The target is the Mth938-like domain-containing protein; the sequence used here may be one domain of it.
Target sequence: MAWEAGQGHYPYQATIDAYGDGGFRFAEMSHRGSLICLPSGMYAWHVEAAGDVTLVSLARVIESADNIDVLLIGMGPDIAAIPPEIRATLREKGVIVEAVSTGSAIRTYNVLLAENRAVGAALISVEKAR
The binder is a nanobody, and this is its starting sequence: EVQLVESGGGLVQAGGSLRLSCAASGFIFSSQQMTWYRQAPGKEREWVAAIDKSGIARYADSVKGRFTISRDNSKNTVYLQMNSLKPEDTAVYYCNVQLKTGLGTIENYWGQGTQVTVSS

Predicted structure:
Amino acid sequence: MAWEAGQGHYPYQATIDAYGDGGFRFAEMSHRGSLICLPSGMYAWHVEAAGDVTLVSLARVIESADNIDVLLIGMGPDIAAIPPEIRATLREKGVIVEAVSTGSAIRTYNVLLAENRAVGAALISVEKAR
Amino acid sequence: EVQLVESGGGLVQAGGSLRLSCAASGFIFSSQQMTWYRQAPGKEREWVAAIDKSGIARYADSVKGRFTISRDNSKNTVYLQMNSLKPEDTAVYYCNVQLKTGLGTIENYWGQGTQVTVSS
């Protein structure tokens, strides 16, 4: 099954097999752009930079908050700060937020998902994997 | 105990319509995304449509424009209105919910399914 441009949703949660070149590989498919990963599936994410990470751009994650314990936010090639209201809003819904580099977020996300843990991720794409 | 009970399947001619229902119990229905899957003989189970707790629906390309998913939180019921049915829509249709367990894992719950048969 191929993920085609414009669909924006793959209905199964998957580990990230590779990243870089502005995208991610998962479930034997390639996706260009940023990515949201949730128990309900993988979603295209229109965020391209750390400054675009907001409560609005995370609306899909917030909608799914009852079904995750932890959200990994991959902020791009390096760690960047997120607005404090993001942590606060998600904490009120029982979700711990870890905002780290995209590579670090992927590694933690993959480990937790392999253990069938209730984990989500919001991953800004990068050109070069670290 | 989580229970999902599908109904409304049957035999229908191509071009016809059916409305499936899934009655849910054992969890807080209004807080969960609900999903329809289907499985044709000899094929893998395939995702058909989902509706989130805010009522936003998503569809597989093969059914987009013909099927409509909806929910009634007062009745703990999700519906699938199927119009312009084709023989390739013939399948057992399953209702599904994913729930976080007390152990912090995600579990899938399924109904028994309802048969939809579309004759040419």
């Amino acid at each position: 099954m191929a993920w085609e441009a414009g669909q924006g949703h793959y209905p199964y949660q998957a580990t990230i097999d590779a990243y870089g070149d502005g995208g991610f590989r998962f479930a034997e498919m390639s996706h260009r752009g940023s990515l949201i990963c949730l128990p309900s599936g993988m979603y295209a994410w229109h965020v391209e930079a750390a400054g675009d990470v907001t409560l609005v751009s995370l609306a899909r994650v917030i909608e799914s908050a009852d079904n995750i314990d932890v959200l990994l936010i991959g902020m791009g090639p390096d760690i960047a700060a997120i607005p404090p209201e993001i942590r606060a809003t998600l904490r009120e819904k029982g979700v711990i937020v870890e905002a780290v580099s995209t590579g670090s977020a992927i590694r933690t996300y993959n480990v937790l998902l392999a253990e069938n843990r209730a984990v989500g991720a919001a991953l800004i794409s990068v050109e070069k994997a670290r | 105990e989580v229970q999902l009970v599908e109904s409304g399947g049957g035999l229908v001619q191509a071009g016809g319509s059916l409305r499936l229902s899934c009655a849910a119990s054992g969890f807080i229905f209004s807080s969960q995304q609900m999903t329809w899957y289907r499985q044709a003989p000899g094929k893998e189970r395939e995702w058909v449509a989902a509706i989130d707790k805010s009522g936003i629906a998503r569809y597989a390309d093969s059914v987009k424009g013909r099927f409509t998913i909806s929910r009634d939180n007062s009745k703990n019921t999700v519906y699938l209105q199927m119009n312009s049915l084709k023989p390739e829509d013939t399948a057992v249709y399953y209702c599904n919910v994913q729930l976080k367990t007390g152990l912090g894992t995600i579990e899938n719950y399924w109904g028994q399914g309802t048969q939809v048969t579309v004759s040419s």

The site on the target combines helix residues Glu63, Asp66, Asn67 and Glu115 with loop residues Met1, Trp3, His9, Pro11, Tyr12, Pro39, Ser40, Ile68, Asp69, Asn116, Arg117 and Ala118. It is rich in acid but has greasy and aromatic patches too. Residues are counted straight along each chain, so binder numbers are not a standard antibody scheme. In the starting model, binder CDR1 reaches target Asn67, CDR2 lies along Glu63 and Asp66, and CDR3 runs past Pro39, Asn67, Asp69, Asn116 and Ala118. Framework residues Tyr37 and Trp47 cover Tyr12, His9 and Pro11. All structures and binding effects here are computed, not measured, and may be mistaken.

Q: The first candidate carries one edit in CDR3, G104A. What does adding a single methyl group do?

A: It is predicted to bind far more weakly, so the starting design remains the running best. Binder Gly104 pairs backbone to backbone with target Ala118. With Ala104, the model no longer places the binder reliably. A likely reason is size: even a methyl group may be too much where the two backbones meet.

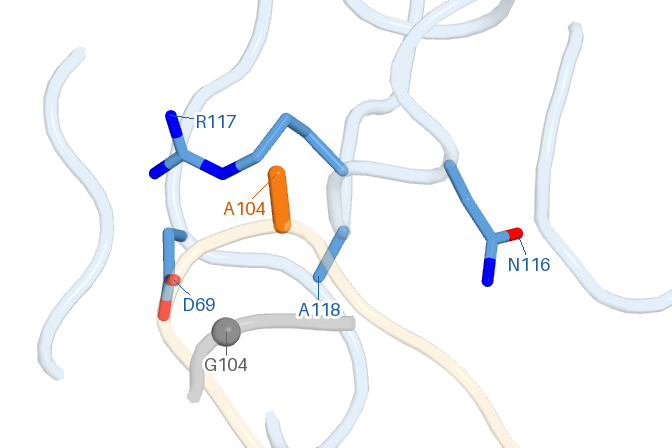
G104A laid onto the earlier design's pose, with the old side chain gray, the new one orange and target residues Asp69, Asn116, Arg117 and Ala118 blue. These views use one predicted model apiece and draw its polar contacts as dashes; only those that persist from model to model count as bonds in the text.

Q: Next, S31D/D52L/T105N changes one residue in each CDR. Does the trio help?

A: No; it is expected to hurt badly, and none of it is kept. In the running best, binder Ser31 only grazes target Asp66, Asp52 rests on Glu63 despite their matching negative charges, and Thr105 lies against Asn116. The new model has no dependable placement. Asp31 would bring a negative charge towards Asp66, which may contribute, but the three edits cannot be separated.

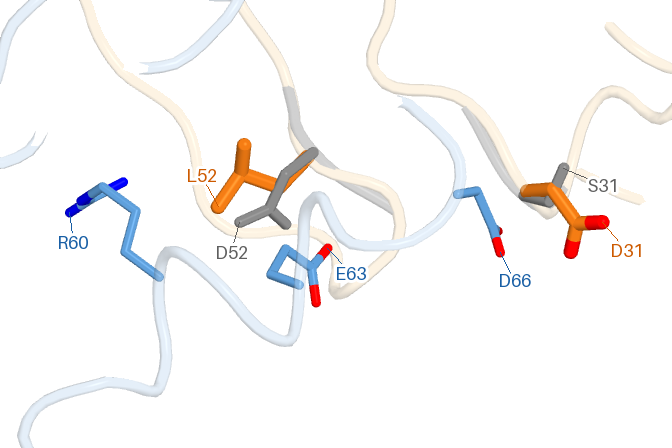
S31D and D52L laid onto the earlier design's pose, near target residues Arg60, Glu63 and Asp66.

Q: Consider S31H/Q98M/G104V, one edit in CDR1 and two in CDR3. Better or worse than the running best?

A: Far weaker binding is predicted, and the running best stands. Binder Gln98 uses its side chain to hydrogen-bond the backbone of target Pro39, while Gly104 pairs with Ala118. The modelled binder loses its secure position. Val104 is bulkier than the alanine that already fails there, so crowding is a reasonable suspicion, though His31 and Met98 are not cleared.

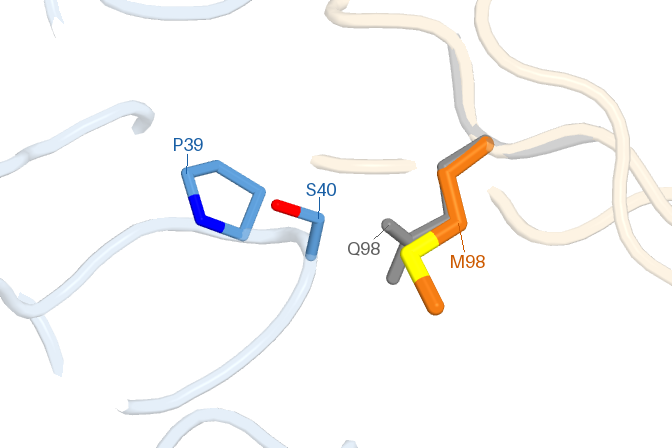
Q98M laid onto the earlier design's pose, beside target residues Pro39 and Ser40.

Q: D52N, in CDR2, removes a negative charge and changes little else. What follows?

A: On its own, this edit is predicted to bind far more weakly, and it is not adopted. Binder Asp52 touches target Glu63, an acid against an acid, so a neutral asparagine might seem welcome. Yet the model loses its confident placement. The contacts do not explain why.

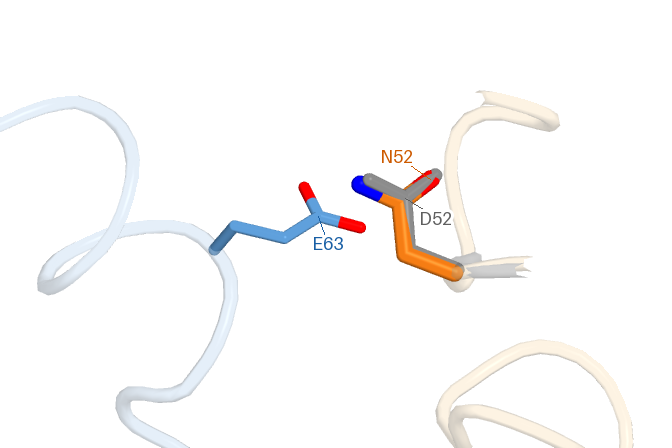
D52N laid onto the earlier design's pose, facing target Glu63.

Q: The candidate D52E/R58K/I106D alters two CDR2 positions and one in CDR3. How does it fare?

A: It is expected to hurt severely, leaving the running best unchanged. Binder Ile106 lies against target Pro39, Asn67 and Ala118, and Arg58 against His9 and Tyr43. No trustworthy pose emerges with the edits in place. Asp106 would put a charge where a greasy side chain sat, a plausible cause, but the other two edits may share the blame.

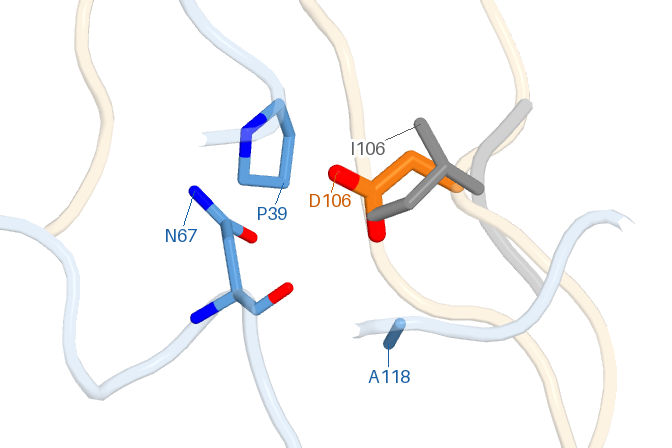
I106D laid onto the earlier design's pose, among target residues Pro39, Asn67 and Ala118.

Q: R58Q stands alone in CDR2, swapping a long charged side chain for a shorter neutral one. Is that an improvement?

A: It is predicted to bind more weakly, a plain loss rather than a collapse, so Arg58 stays. Binder Arg58 packs against target His9 and Tyr43 and lies near the like-charged Arg60. Gln58 keeps His9 and adds a hydrogen bond to it, but Tyr43 is no longer a contact, and Ser54's backbone hydrogen bond to Glu63 disappears. The new bond probably does not repay those losses.

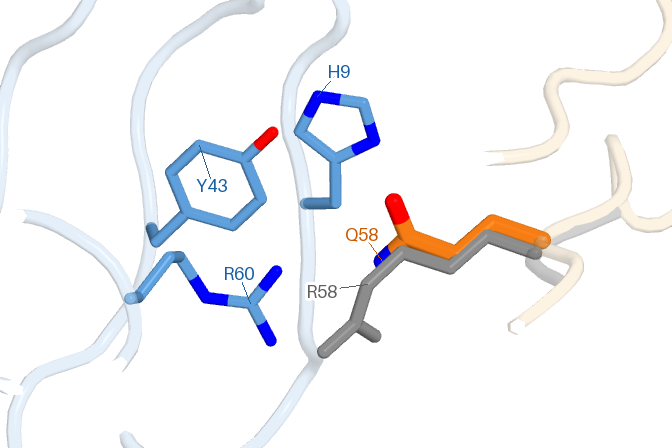
R58Q in CDR2, with target residues His9, Tyr43 and Arg60.

Q: S31R/D52N/R58P edits CDR1 once and CDR2 twice. What does this combination do?

A: It is predicted to bind more tightly and becomes the running best, carrying all three edits forward. Binder Arg31 forms a salt bridge with target Asp66, which Ser31 only brushed. Asn52 still rests on Glu63, now without the like charge, while Pro58 makes only slight contact with His9. Ile106 gains a backbone-to-backbone hydrogen bond with Asn116. The new opposite-charge pair is a likely contributor, but the gain belongs to the set. D52N alone did badly, so its effect seems to depend on its neighbours.

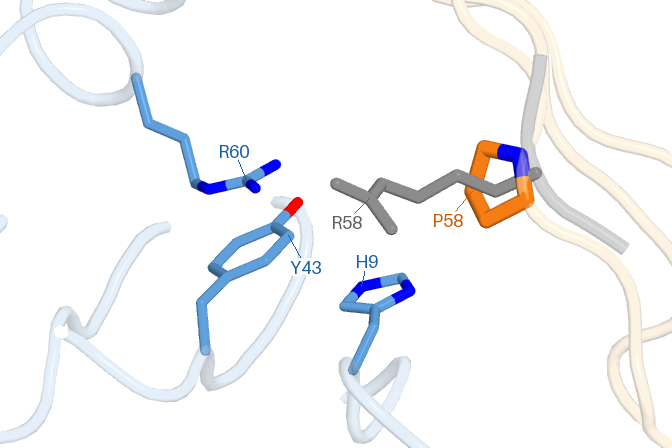
R58P in CDR2, with target residues His9, Tyr43 and Arg60.

Q: Y59F removes one hydroxyl group from CDR2. Does the running best notice?

A: Hardly: predicted binding is about the same, and the edit is not kept. Binder Tyr59 has no lasting contact with the target, and Phe59 merely skims Met1. With so little at stake in the interface, a flat result is unsurprising.

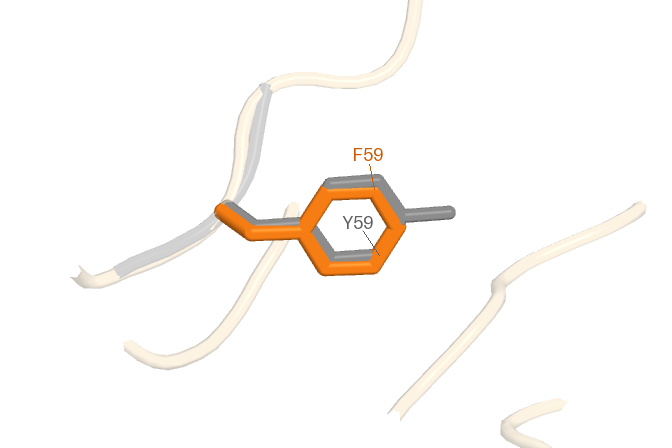
Y59F in CDR2, with no target residue close enough to be drawn.

Q: In CDR1, Q33P brings in a proline. What is its effect?

A: It is expected to hurt greatly, and Gln33 is retained. This binder residue has only a faint contact with target Ser40, so lost contact alone is a poor explanation. Proline is rigid and may disturb the loop's shape; whatever the cause, the binder is no longer placed with confidence.

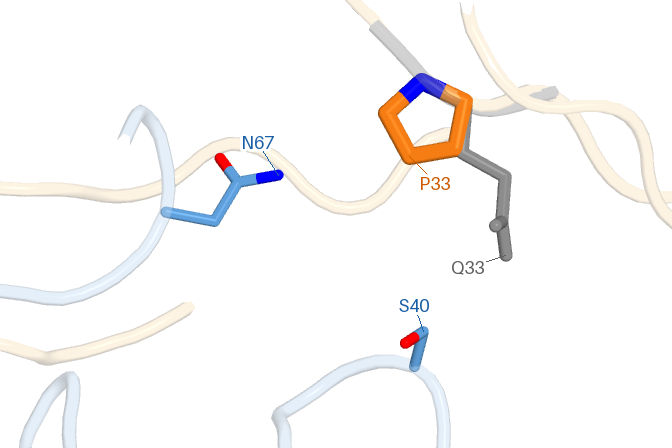
Q33P laid onto the earlier design's pose, near target residues Ser40 and Asn67.

Q: R31F/Q98L/G104L puts three greasy side chains into CDR1 and CDR3. Do they suit the site?

A: Together they are predicted to bind far more weakly, so the running best holds. The changes replace binder Arg31, which pairs with target Asp66, Gln98, which bonds to Pro39's backbone, and Gly104, whose backbone bonds to Arg117 and Ala118. The model finds no firm placement. Leu104's bulk is a likely problem, given that alanine alone fails there, but the shares of the other edits stay unknown.

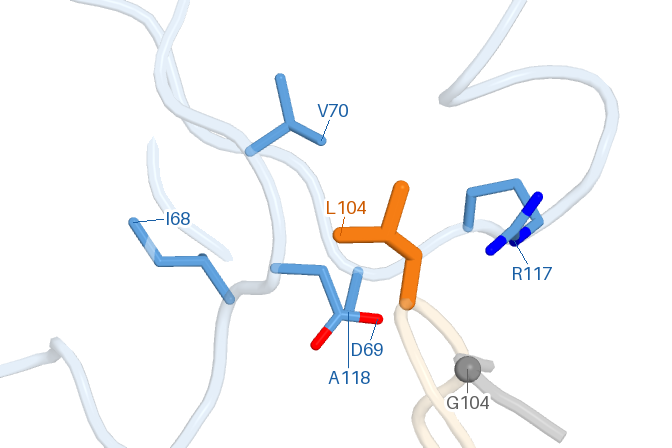
G104L laid onto the earlier design's pose, around target residues Ile68, Asp69, Val70, Arg117 and Ala118.

Q: Q98K, a single CDR3 edit, trades a neutral side chain for a positive one. Which way does it go?

A: It is predicted to bind more tightly, and Lys98 joins the running best. The contacts alone do not account for this: Gln98's hydrogen bond to the backbone of target Pro39 is gone, and Lys98 only lightly meets Pro39 and Asn67. Its positive charge may suit a surface this acidic, but that is a tentative inference.

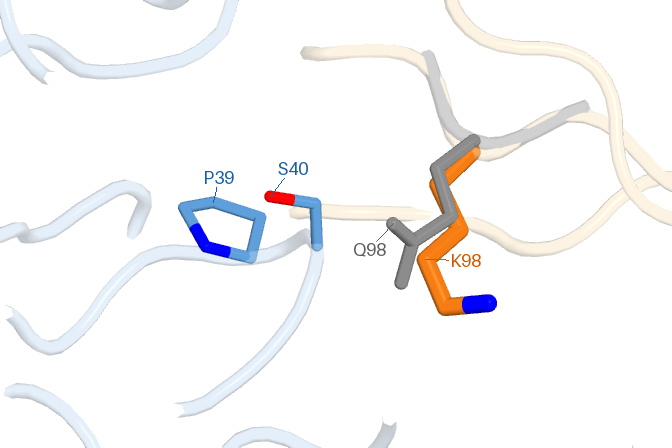
Q98K in CDR3, beside target residues Pro39 and Ser40.

Q: K53W/S54Q/G104R makes two neighbouring edits in CDR2 and one in CDR3. Does the larger surface pay off?

A: No, it is expected to hurt badly, and nothing is carried forward. Binder Lys53 forms a salt bridge with target Asp66 and bonds to Glu63's backbone, Ser54 hydrogen-bonds Glu63, and Gly104 holds Arg117 and Ala118 through its backbone. The predicted placement falls apart. Trp53 cannot replace lysine's charge and Arg104 is very large, so either could matter; the trio does not say which.

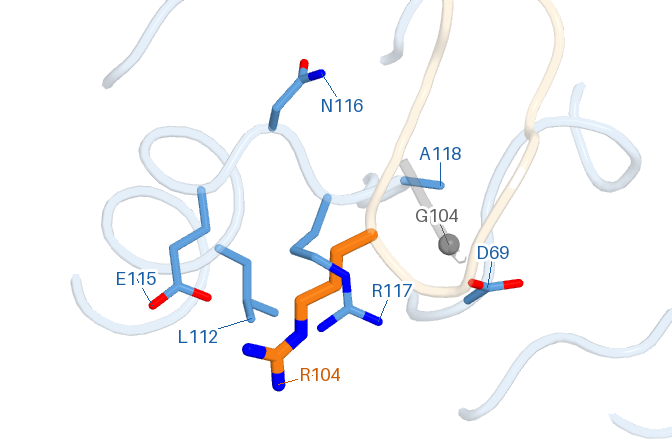
G104R laid onto the earlier design's pose, amid target residues Asp69, Leu112, Glu115, Asn116, Arg117 and Ala118.

Q: G102S also falls in CDR3, two residues before Gly104. Is this glycine equally sensitive?

A: Apparently not: the predicted binding barely moves, and the running best keeps Gly102. Neither Gly102 nor Ser102 has a steady contact with the target, which fits the small effect.

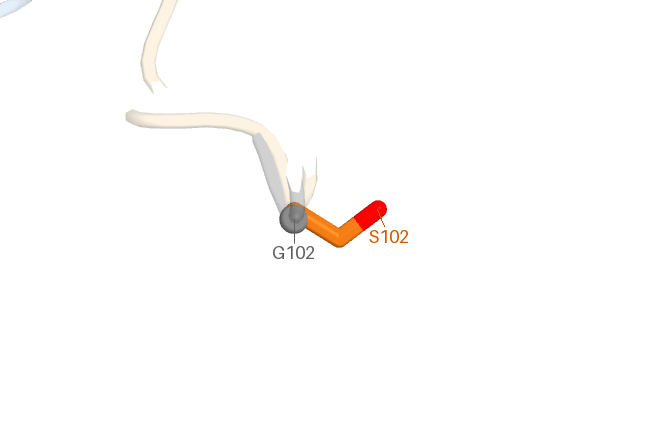
G102S in CDR3, with no target residue near enough to be drawn.

Q: Y59F returns, now with Lys98 in the background. Does the new setting change the answer?

A: It does not; the candidate is expected to perform about as well as the running best, and Tyr59 remains. Neither ring makes a steady target contact, so losing the hydroxyl costs nothing visible at the interface.

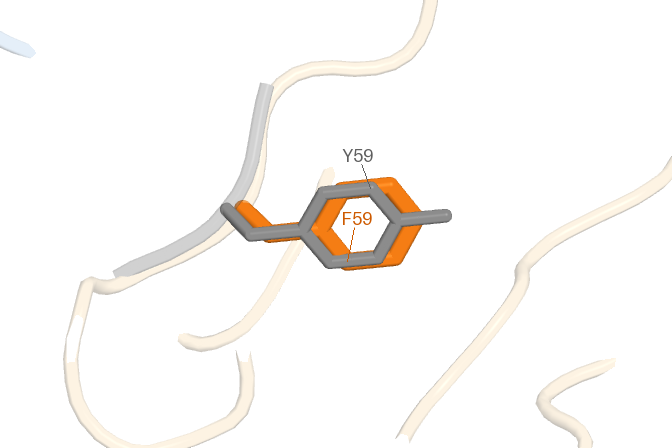
Y59F on the newer background, with no target residue within drawing distance.

Q: E107D shortens an acidic side chain near the end of CDR3. Does length matter here?

A: Little change is predicted, and the edit is set aside. Binder Glu107 makes no steady contact, while Asp107 just reaches target Asn116. The charge is kept and the added touch is slight, in line with a neutral outcome.

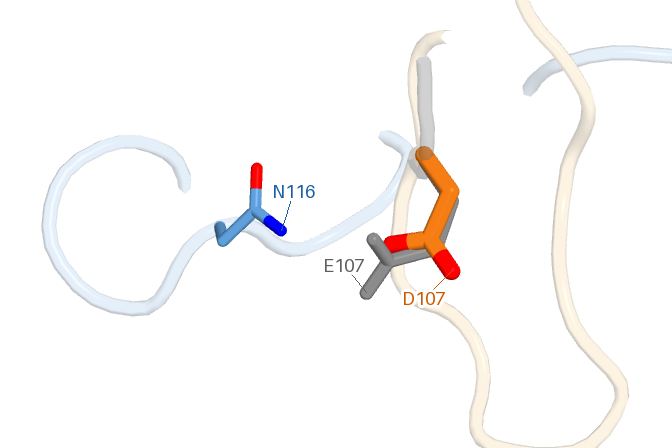
E107D in CDR3, with target residue Asn116.

Q: Q32F/P58A/I106L edits each CDR once. Where does it land?

A: It is predicted to bind more tightly and replaces the running best, with all three edits retained. Binder Phe32 gives up Gln32's hydrogen bond to target Asn67 but packs against Asp66 and Asn67. Ala58 moves from His9 to Trp3, and Leu106 keeps every contact Ile106 had. Lys98 now packs on Pro39, though Lys100 loses its packing on Asp69. Phe32's broad aromatic surface may help, but no edit can be credited alone.

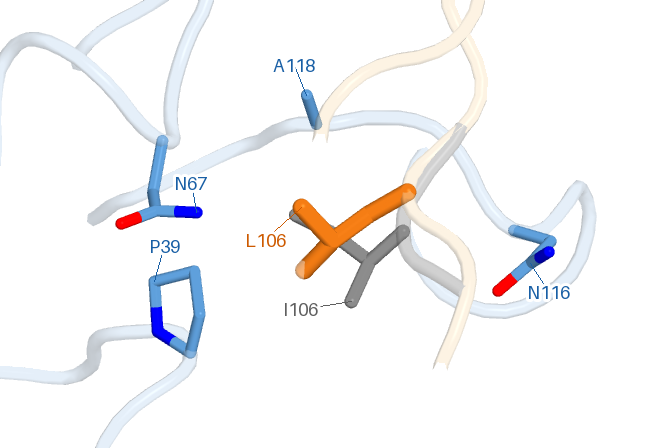
I106L in CDR3, with target residues Pro39, Asn67, Asn116 and Ala118.

The last candidate is the overall best, predicted to bind far more tightly than the start. It carries S31R/Q32F/D52N/R58A/Q98K/I106L.
Final sequence: EVQLVESGGGLVQAGGSLRLSCAASGFIFSRFQMTWYRQAPGKEREWVAAINKSGIAAYADSVKGRFTISRDNSKNTVYLQMNSLKPEDTAVYYCNVKLKTGLGTLENYWGQGTQVTVSS

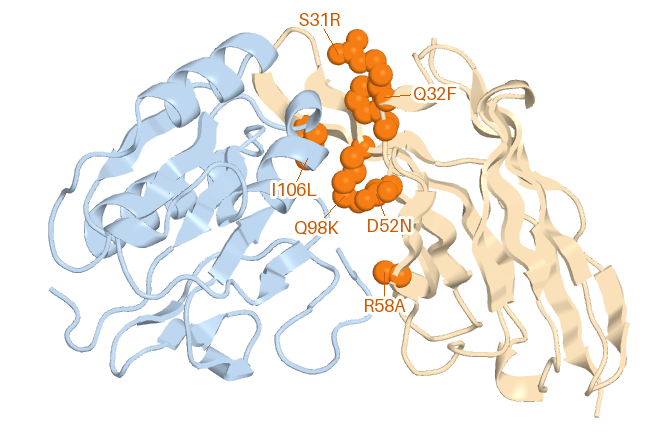
The whole final complex, with the target pale blue, the binder pale orange and the side chains that differ from the start as orange spheres.

Q: What, then, does this target want from a binder?

A: The predictions favor a compact CDR3 turn with glycine at 104, where backbone bonds reach target Arg117 and Ala118. Alanine alone fails there, and every set with a larger residue fails too. At 106, a greasy isoleucine or leucine suits Pro39, Asn67 and Ala118; aspartate appears only in a failed set, so it is a doubtful choice.

Positive charge suits the acidic surface. Lys98 helps by itself, while Lys53 and Lys100 pair with Asp66 and Asp69 in the final model. Arg31 enters with a winning set, but its salt bridge to Asp66 is not among the final contacts, so its value is less certain. Adding acid near Glu63 or Asp66 looks risky, though no single edit proves it.

In CDR2, small Ser54 bonds to Glu63 and is best kept. Asn52 works in company but not alone on the starting design. Position 58 accepts proline or alanine within winning sets, whereas glutamine alone is worse than the original arginine. In CDR1, Phe32 offers a broad packing surface, its own share unproven, and proline at 33 is best avoided. Trp47, never edited, covers Pro11 and Tyr12 and is sensibly left alone. Positions 59, 102 and 107 tolerate the small changes tried and promise little gain from them.